# Minibinder replacements against the chemotaxis protein CheW

The target is the purine-binding chemotaxis protein CheW from a Clostridia bacterium.

Target sequence: MEQFVVFKLGQEEYGLDILKVQEIIRPFKPVKLPNSPDYVLGIIDLREEIIPIIDLKRFLNLGSLAETEETRIIVLKQNEHALGILVDEVEEVLRIDQQKITSSGDFEHNLNKEFIYGIAKVEGRLIVLLDLATVI

Starting binder: RRLSNEEIYDELKEALERLKEEYADSDISPKELFFKAVDEVPLTDNLRDRFRNLGDRVLEDGRTDFKEIMILVAKVLERQ

Predicted structure:
């Protein structure tokens, strides 16, 4: 678990394990689902695969996303399940030494630690590493 | 000697950027452009097949930009 796809929610940097990333696409309008949570934008059909799309900022209680030319959907895959997350911008792939990662177990007073794998500090950048396995 | 993963990534990225400029006025598809880049890099047959399969999967429908294909190249190299 050494490479992460780095992306932005607002001005803050986040990372996801590259091995969980199926692909990254420009957004297209999802089909809305009745009675879904407000962070669920709907579903898309990606080459015969039906994929739910969520607004990750809203899911994490960070506001909501306003679409720009830099907006992307990161398609995550685990086993047979896929999930698209709408993010403000995808920046790069970054290899992060495990030693530079403060694990989520050290954040016992953090109410949102369920989705936080850890925090990395790399060359003056603070990157929140997410684990979304329970959401996929 | 075989290229390291970092050298493969860098050479593929450089080739793709150069070919994108070279074919800027042509009707070449993004997938064909990516395949030309893959063909310029000294790769094992297995890795070349995996990159071509990647291009076949994600570059057909115009939804993935070259920046994002290079992220997926990094994923393929990580799984080696």
């Amino acid at each position: 678990m050494e490479q992460f796809v780095v992306f932005k929610l607002g001005q803050e940097e986040y990372g996801l394990d590259i091995l969980k990333v199926q692909e990254i696409i420009r957004p297209f309008k999802p089909v809305k689902l009745p009675n879904s949570p407000d962070y669920v934008l709907g579903i898309i059909d990606l080459r015969e695969e039906i994929i739910p799309i969520i607004d990750l900022k809203r899911f994490l209680n960070l506001g909501s996303l306003a679409e720009t030319e830099e907006t992307r959907i990161i398609v995550l895959k685990q086993n047979e399940h896929a999930l698209g997350i709408l993010v403000d911008e995808v920046e790069e792939v970054l290899r992060i030494d495990q030693q530079k990662i403060t694990s989520s177990g050290d954040f016992e007073h953090n109410l949102n630690k369920e989705f936080i794998y850890g925090i990395a500090k790399v060359e003056g950048r603070l990157i929140v590493l997410l684990d979304l396995a329970t959401v996929i | 000697r075989r290229l390291s993963n970092e050298e493969i990534y860098d050479e593929l990225k450089e080739a793709l950027e150069r070919l994108k400029e070279e074919y800027a006025d042509s009707d070449i598809s993004p997938k064909e452009l990516f395949f030309k880049a893959v063909d310029e890099v000294p790769l094992t047959d297995n890795l070349r097949d995996r990159f071509r399969n990647l291009g076949d999967r994600v570059l057909e429908d115009g939804r993935t930009d070259f920046k994002e294909i290079m992220i997926l190249v990094a994923k393929v190299l990580e799984r080696q």

All structures and binding outcomes here are predictions from modelled interfaces, not measurements.

## Round 1: E68R

On a first pass, E68R seems to hurt predicted binding badly. E68, in the binder's helix 4, rests against target I24 and forms a salt bridge with target R72. With arginine, the complex cannot be modelled reliably, plausibly because a positive charge now faces another. The starting binder remains the working design.

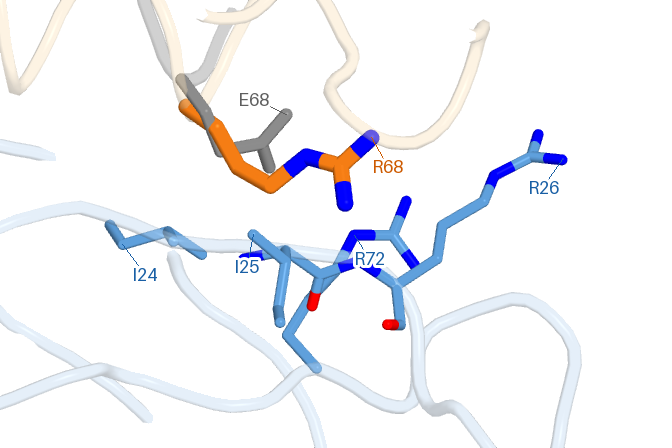
E68R near target I24, I25, R26 and R72, with the old side chain gray, the new one orange and target residues blue. These views use one predicted model apiece and draw its polar contacts as dashes; the text counts only contacts that most of the models share.

## Round 2: E60P

Against the working design, the E60P variant ranks higher for predicted binding. Neither residue at this binder loop position makes lasting contact with the target, so contacts do not explain the gain. Proline may stiffen the loop in a useful shape. E60P is carried forward.

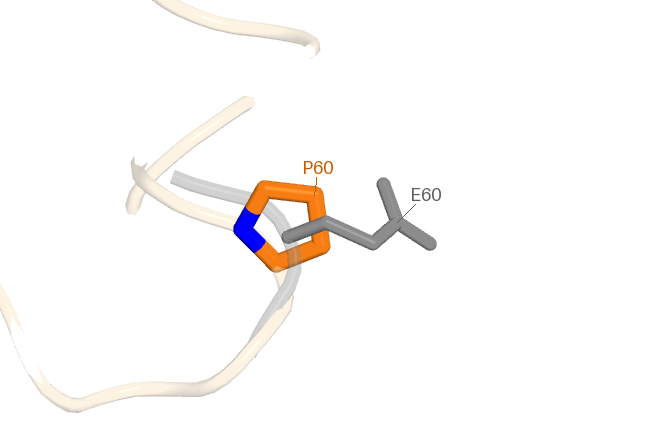
E60P, with no target residue near enough to draw.

## Round 3: D61M

In the D61M variant, the binder's modelled hold is much weaker. Loop residue D61 forms a salt bridge with target R47, which uncharged methionine cannot replace. That loss may be why no dependable binding arrangement emerges. D61 stays.

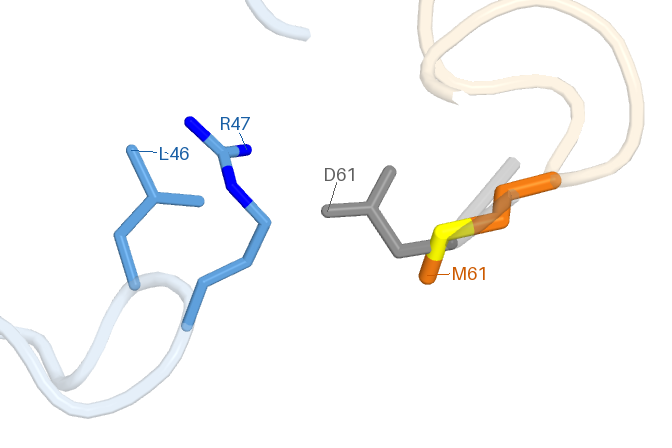
D61M beside target L46 and R47.

## Round 4: L72Y and E78Y

Per the model, binding after L72Y and E78Y moves sharply downward. In helix 4, Y72 keeps the leucine's contact with target E23 and adds a hydrogen bond to the target's I24 backbone. Y78 still meets target Q3 but trades a salt bridge with target R95 for uncharged contact.

The binder shifts: its E6 pairs with target R95 and its Y9 bonds to the target's V93 backbone, while its R57 and V58 lose target E23. The bulky rings may force this move, though neither can be blamed alone. Both are dropped.

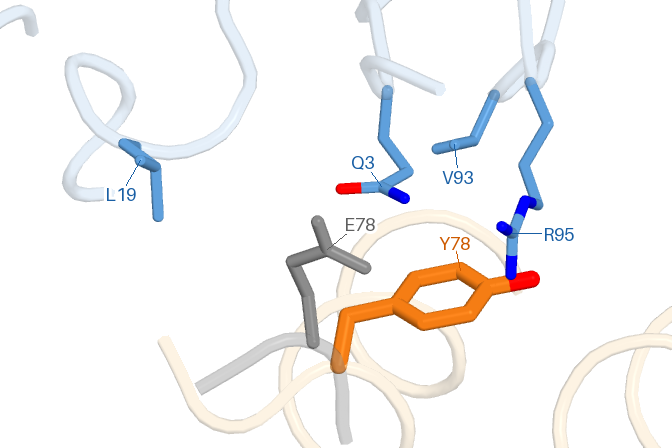
E78Y with target Q3, L19, V93 and R95.

## Round 5: E68D

Relative to the working design, E68D makes the predicted interaction stronger. Aspartate keeps both the contact with target I24 and the salt bridge with target R72. Binder T64 gains a hydrogen bond to the target's I24 backbone, and binder I71 reaches target V5. The shorter acid probably lets this region sit closer. E68D is kept.

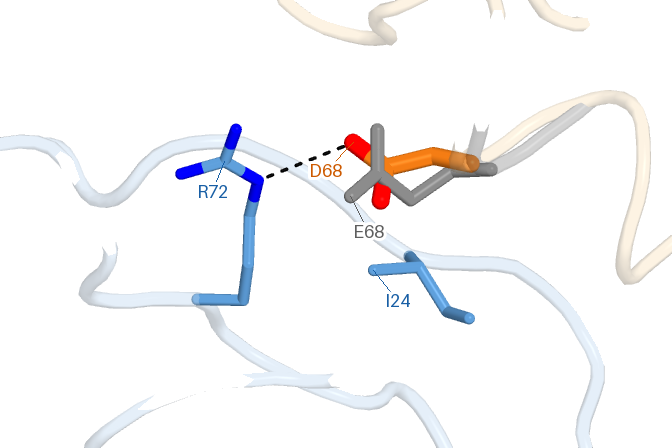
E68D with target I24 and R72.

## Round 6: V58N

V58N seems to hurt modelled binding severely. V58, in helix 3, leans on target E23, whereas asparagine only grazes target E23 and R47. Binder R57 also comes up against target R47, another positive residue. A compact nonpolar side chain appears to fit better, and V58 stays.

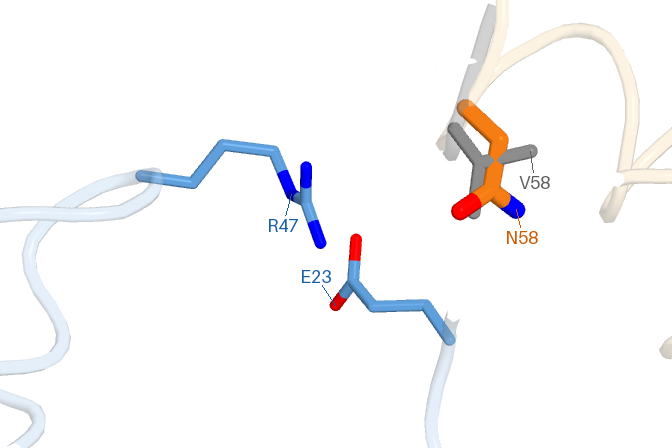
V58N near target E23 and R47.

## Round 7: R63L and I71V

Compared with the working design, the variant with R63L and I71V ranks far lower for predicted binding. Loop residue R63 lies across target I25 and F28, and its backbone bonds to that of target R26. I71, in helix 4, covers hydrophobic target residues V5, I24 and V93. Shortening both side chains may remove needed packing, but the variant's placement is too uncertain to tell. Neither replacement is kept.

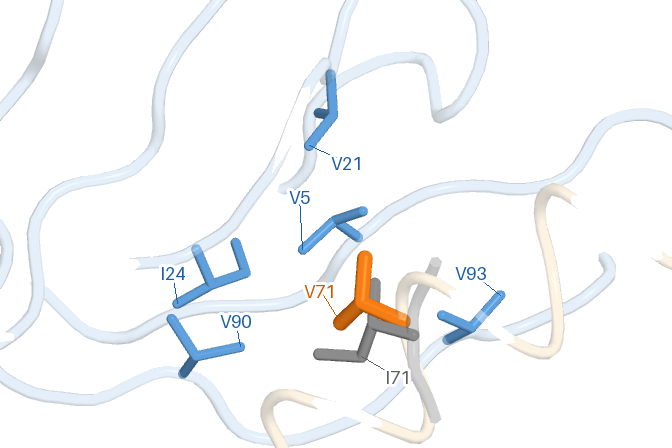
I71V among target V5, V21, I24, V90 and V93.

## Round 8: R63Y and D65P

With R63Y and D65P, the binder's predicted hold is far weaker. Loop residue D65 forms salt bridges with target R26 and R72. Proline removes that charge and constrains the backbone, while tyrosine changes the shape offered to target I25 and F28. No trustworthy complex results, and either replacement could be responsible. Both are discarded.

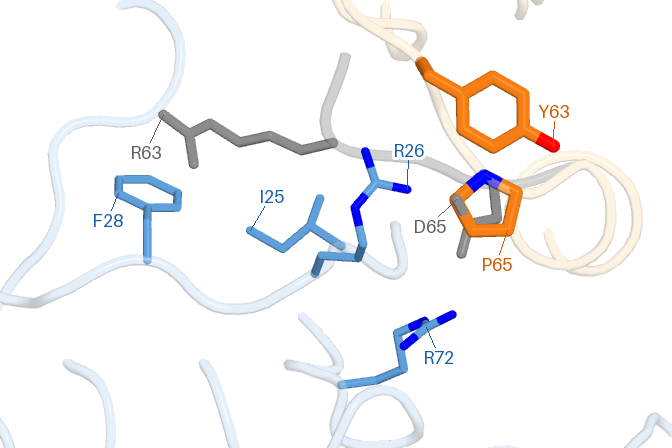
R63Y and D65P laid onto the earlier design's pose, with target I25, R26, F28 and R72.

## Round 9: R63N

Modelled binding after R63N moves steeply downward. Asparagine still touches target I25 and F28 and keeps the backbone bond to target R26, so the contacts leave the drop unexplained. Arginine's length or charge may matter. R63 stays.

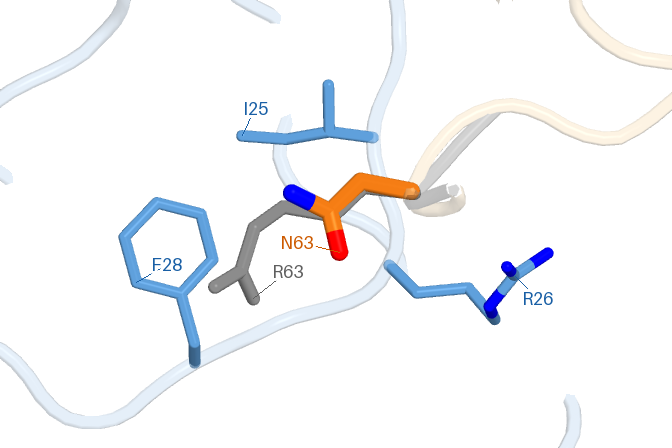
R63N with target I25, R26 and F28.

## Round 10: D68V

Relative to the working design, D68V makes the predicted interaction much weaker. Valine might suit target I24, but it cannot pair with target R72, and the binder finds no reliable placement. Together with rounds 1 and 5, this suggests that position 68 needs a negative charge. D68 is retained.

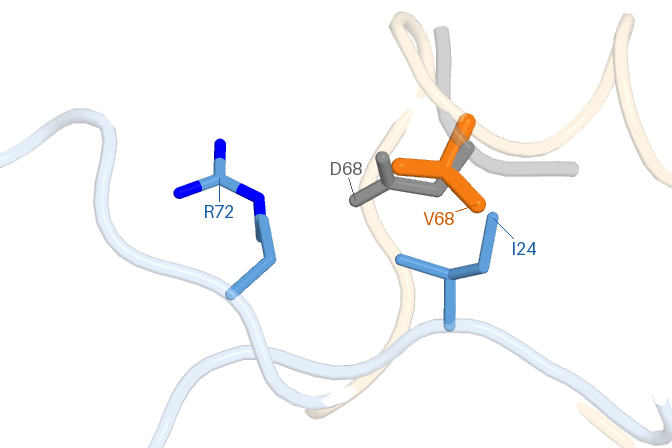
D68V beside target I24 and R72.

## Round 11: R63S

A quick look at R63S suggests a heavy loss of predicted binding. Serine keeps the contact with target I25 and the backbone bond to target R26 but no longer reaches target F28. A new salt bridge between binder K67 and target E89 does not compensate. Since asparagine reaches F28 and also fares poorly, that contact is unlikely to be the whole explanation. R63S is dropped.

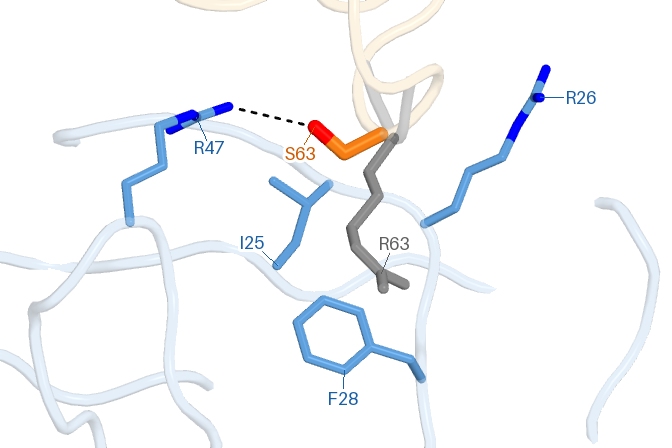
R63S near target I25, R26, F28 and R47.

## Round 12: K67P and E78V

Benchmarked against the working design, the variant with K67P and E78V ranks lower for predicted binding. K67, in helix 4, bonds to the target's V90 backbone and rests on target E91, and proline does neither. V78 keeps target Q3 and adds target I18 and L19, but gives up the salt bridge with target R95. Binder T64 also loses its bond to target I24. The lost polar contacts may outweigh the added packing, and the pair is set aside.

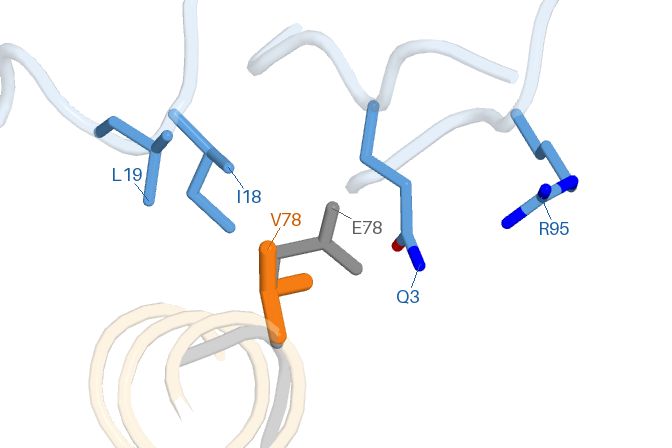
E78V with target Q3, I18, L19 and R95.

## Round 13: D65Q and E78M

In the variant with D65Q and E78M, the modelled hold is much weaker. Q65 still lies against target R26 and hydrogen-bonds to target R72, but the salt bridges to both are gone. M78 meets target Q3, I18 and L19 and loses target R95. Neutral side chains seem poor partners for these arginines, although the two effects cannot be separated. Neither is kept.

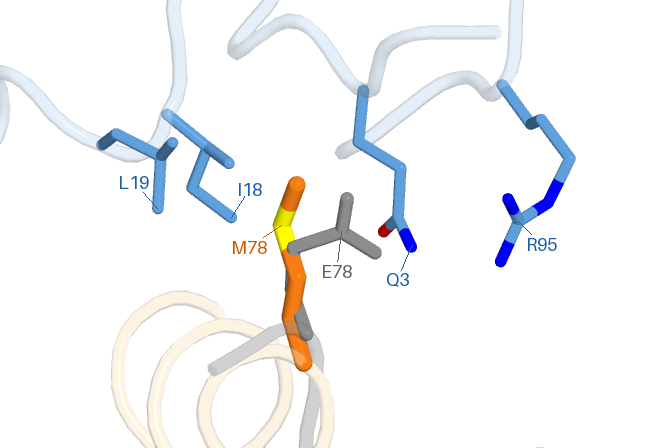
E78M with target Q3, I18, L19 and R95.

## Round 14: R57W and R63W

Per the model, binding after R57W and R63W falls a long way. R57, in helix 3, forms a salt bridge with target E23 despite lying near positive target R47. Tryptophan cannot make that bridge, and a second large ring may crowd target I25 and F28. The complex is too uncertain to confirm either idea. Both arginines stay.

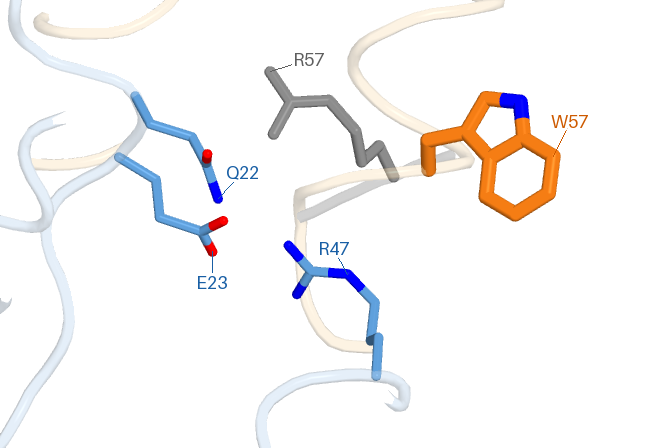
R57W laid onto the earlier design's pose, with target Q22, E23 and R47.

## Round 15: R57Y

Relative to the working design, R57Y makes the predicted interaction far weaker. Tyrosine settles against target E23 and R47, removing both the salt bridge and the like-charge pairing. Binder T64 loses its bond to target I24 as well. The attraction to E23 apparently matters more than the repulsion from R47, and R57 stays.

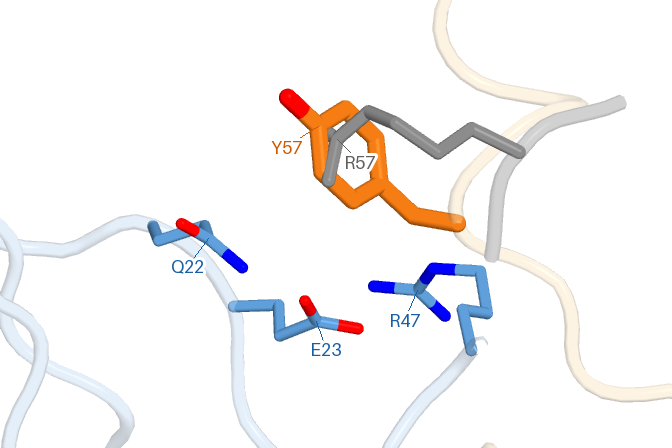
R57Y with target Q22, E23 and R47.

## Round 16: L12M and K75A

On a first pass, L12M and K75A seem to help predicted binding. Position 12, in helix 1, has no lasting target contact before or after. In helix 4, K75 touches target I18 and L19 and bonds to the target's V21 backbone, while A75 keeps only I18.

Binder R79 now bonds to the backbone of target L19 and V21, perhaps using room the lysine leaves, though binder D61 ends up near like-charged target E23. Neither replacement is tested alone, so the gain belongs to the pair. Both are carried forward.

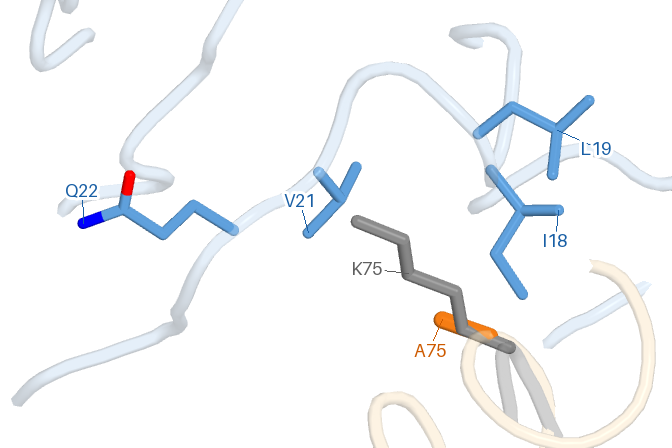
K75A with target I18, L19, V21 and Q22.

## Round 17: I71E

Against the working design, the I71E variant ranks far lower for predicted binding. Isoleucine covers target V5, I24 and V93, and glutamate yields no credible complex. Burying a charge against this hydrophobic patch is probably costly. I71 stays.

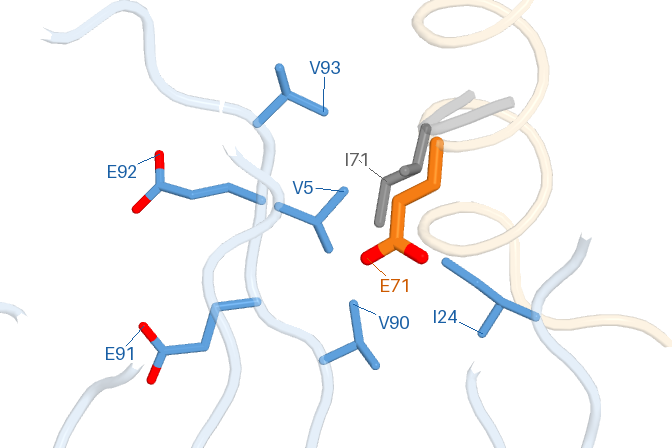
I71E laid onto the earlier design's pose, near target V5, I24, V90 and V93.

## Round 18: R63Q and D65A

With R63Q and D65A, the binder's predicted hold is much weaker. Glutamine offers a shorter, neutral side chain to target I25 and F28, and alanine cannot form salt bridges with target R26 and R72. The binder cannot be placed reliably, and either change could account for that. Both are dropped.

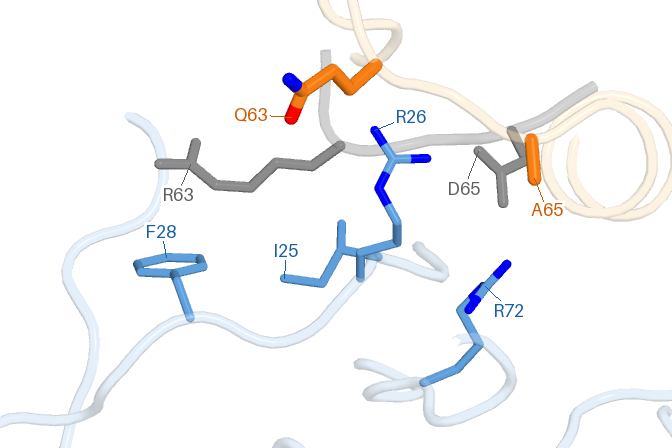
R63Q and D65A laid onto the earlier design's pose, with target I25, R26, F28 and R72.

## The resulting design

The best design carries L12M, E60P, E68D and K75A. It ranks far above the start for predicted binding, and its interface is modelled with confidence.

Final binder: RRLSNEEIYDEMKEALERLKEEYADSDISPKELFFKAVDEVPLTDNLRDRFRNLGDRVLPDGRTDFKDIMILVAAVLERQ

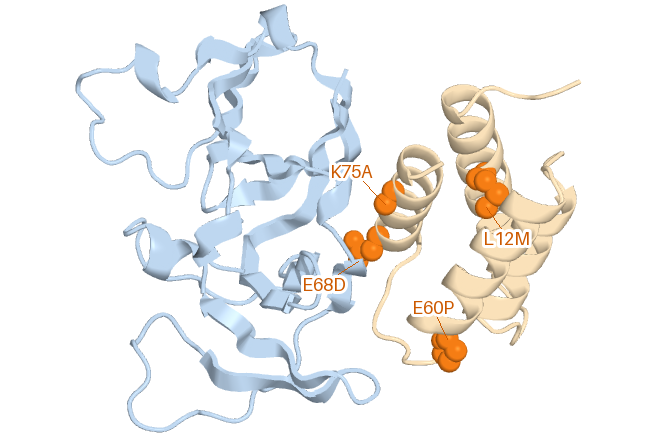
The whole final complex, with the target pale blue, the binder pale orange and side chains that differ from the start as orange spheres.

## What the predictions favor for CheW

The predictions favor acids facing the target's arginines: binder D61 at R47, D65 at R26 and R72, and D68 at R72. At position 68, aspartate does better than glutamate. The evidence for D65 comes only from paired replacements, as does that for E78, which in the final model rests on target Q3, I18 and L19 while binder E6 pairs with target R95.

Target E23 is best met by positive R57 and nonpolar V58 from the binder. The target's V5, I24 and V93 patch favors a hydrophobic side chain like binder I71. Over target I25 and F28, binder R63 outperforms both of its solo replacements, and the loop around it bonds to the target at I24 and R26. Proline is favored at binder position 60, and alanine at 75 together with methionine at 12, alongside backbone bonds from binder R79 to target L19 and V21.

The predictions argue against removing or reversing the paired charges, burying a charge at position 71, shortening R63, or placing aromatic rings at 57 or at 72 and 78 together.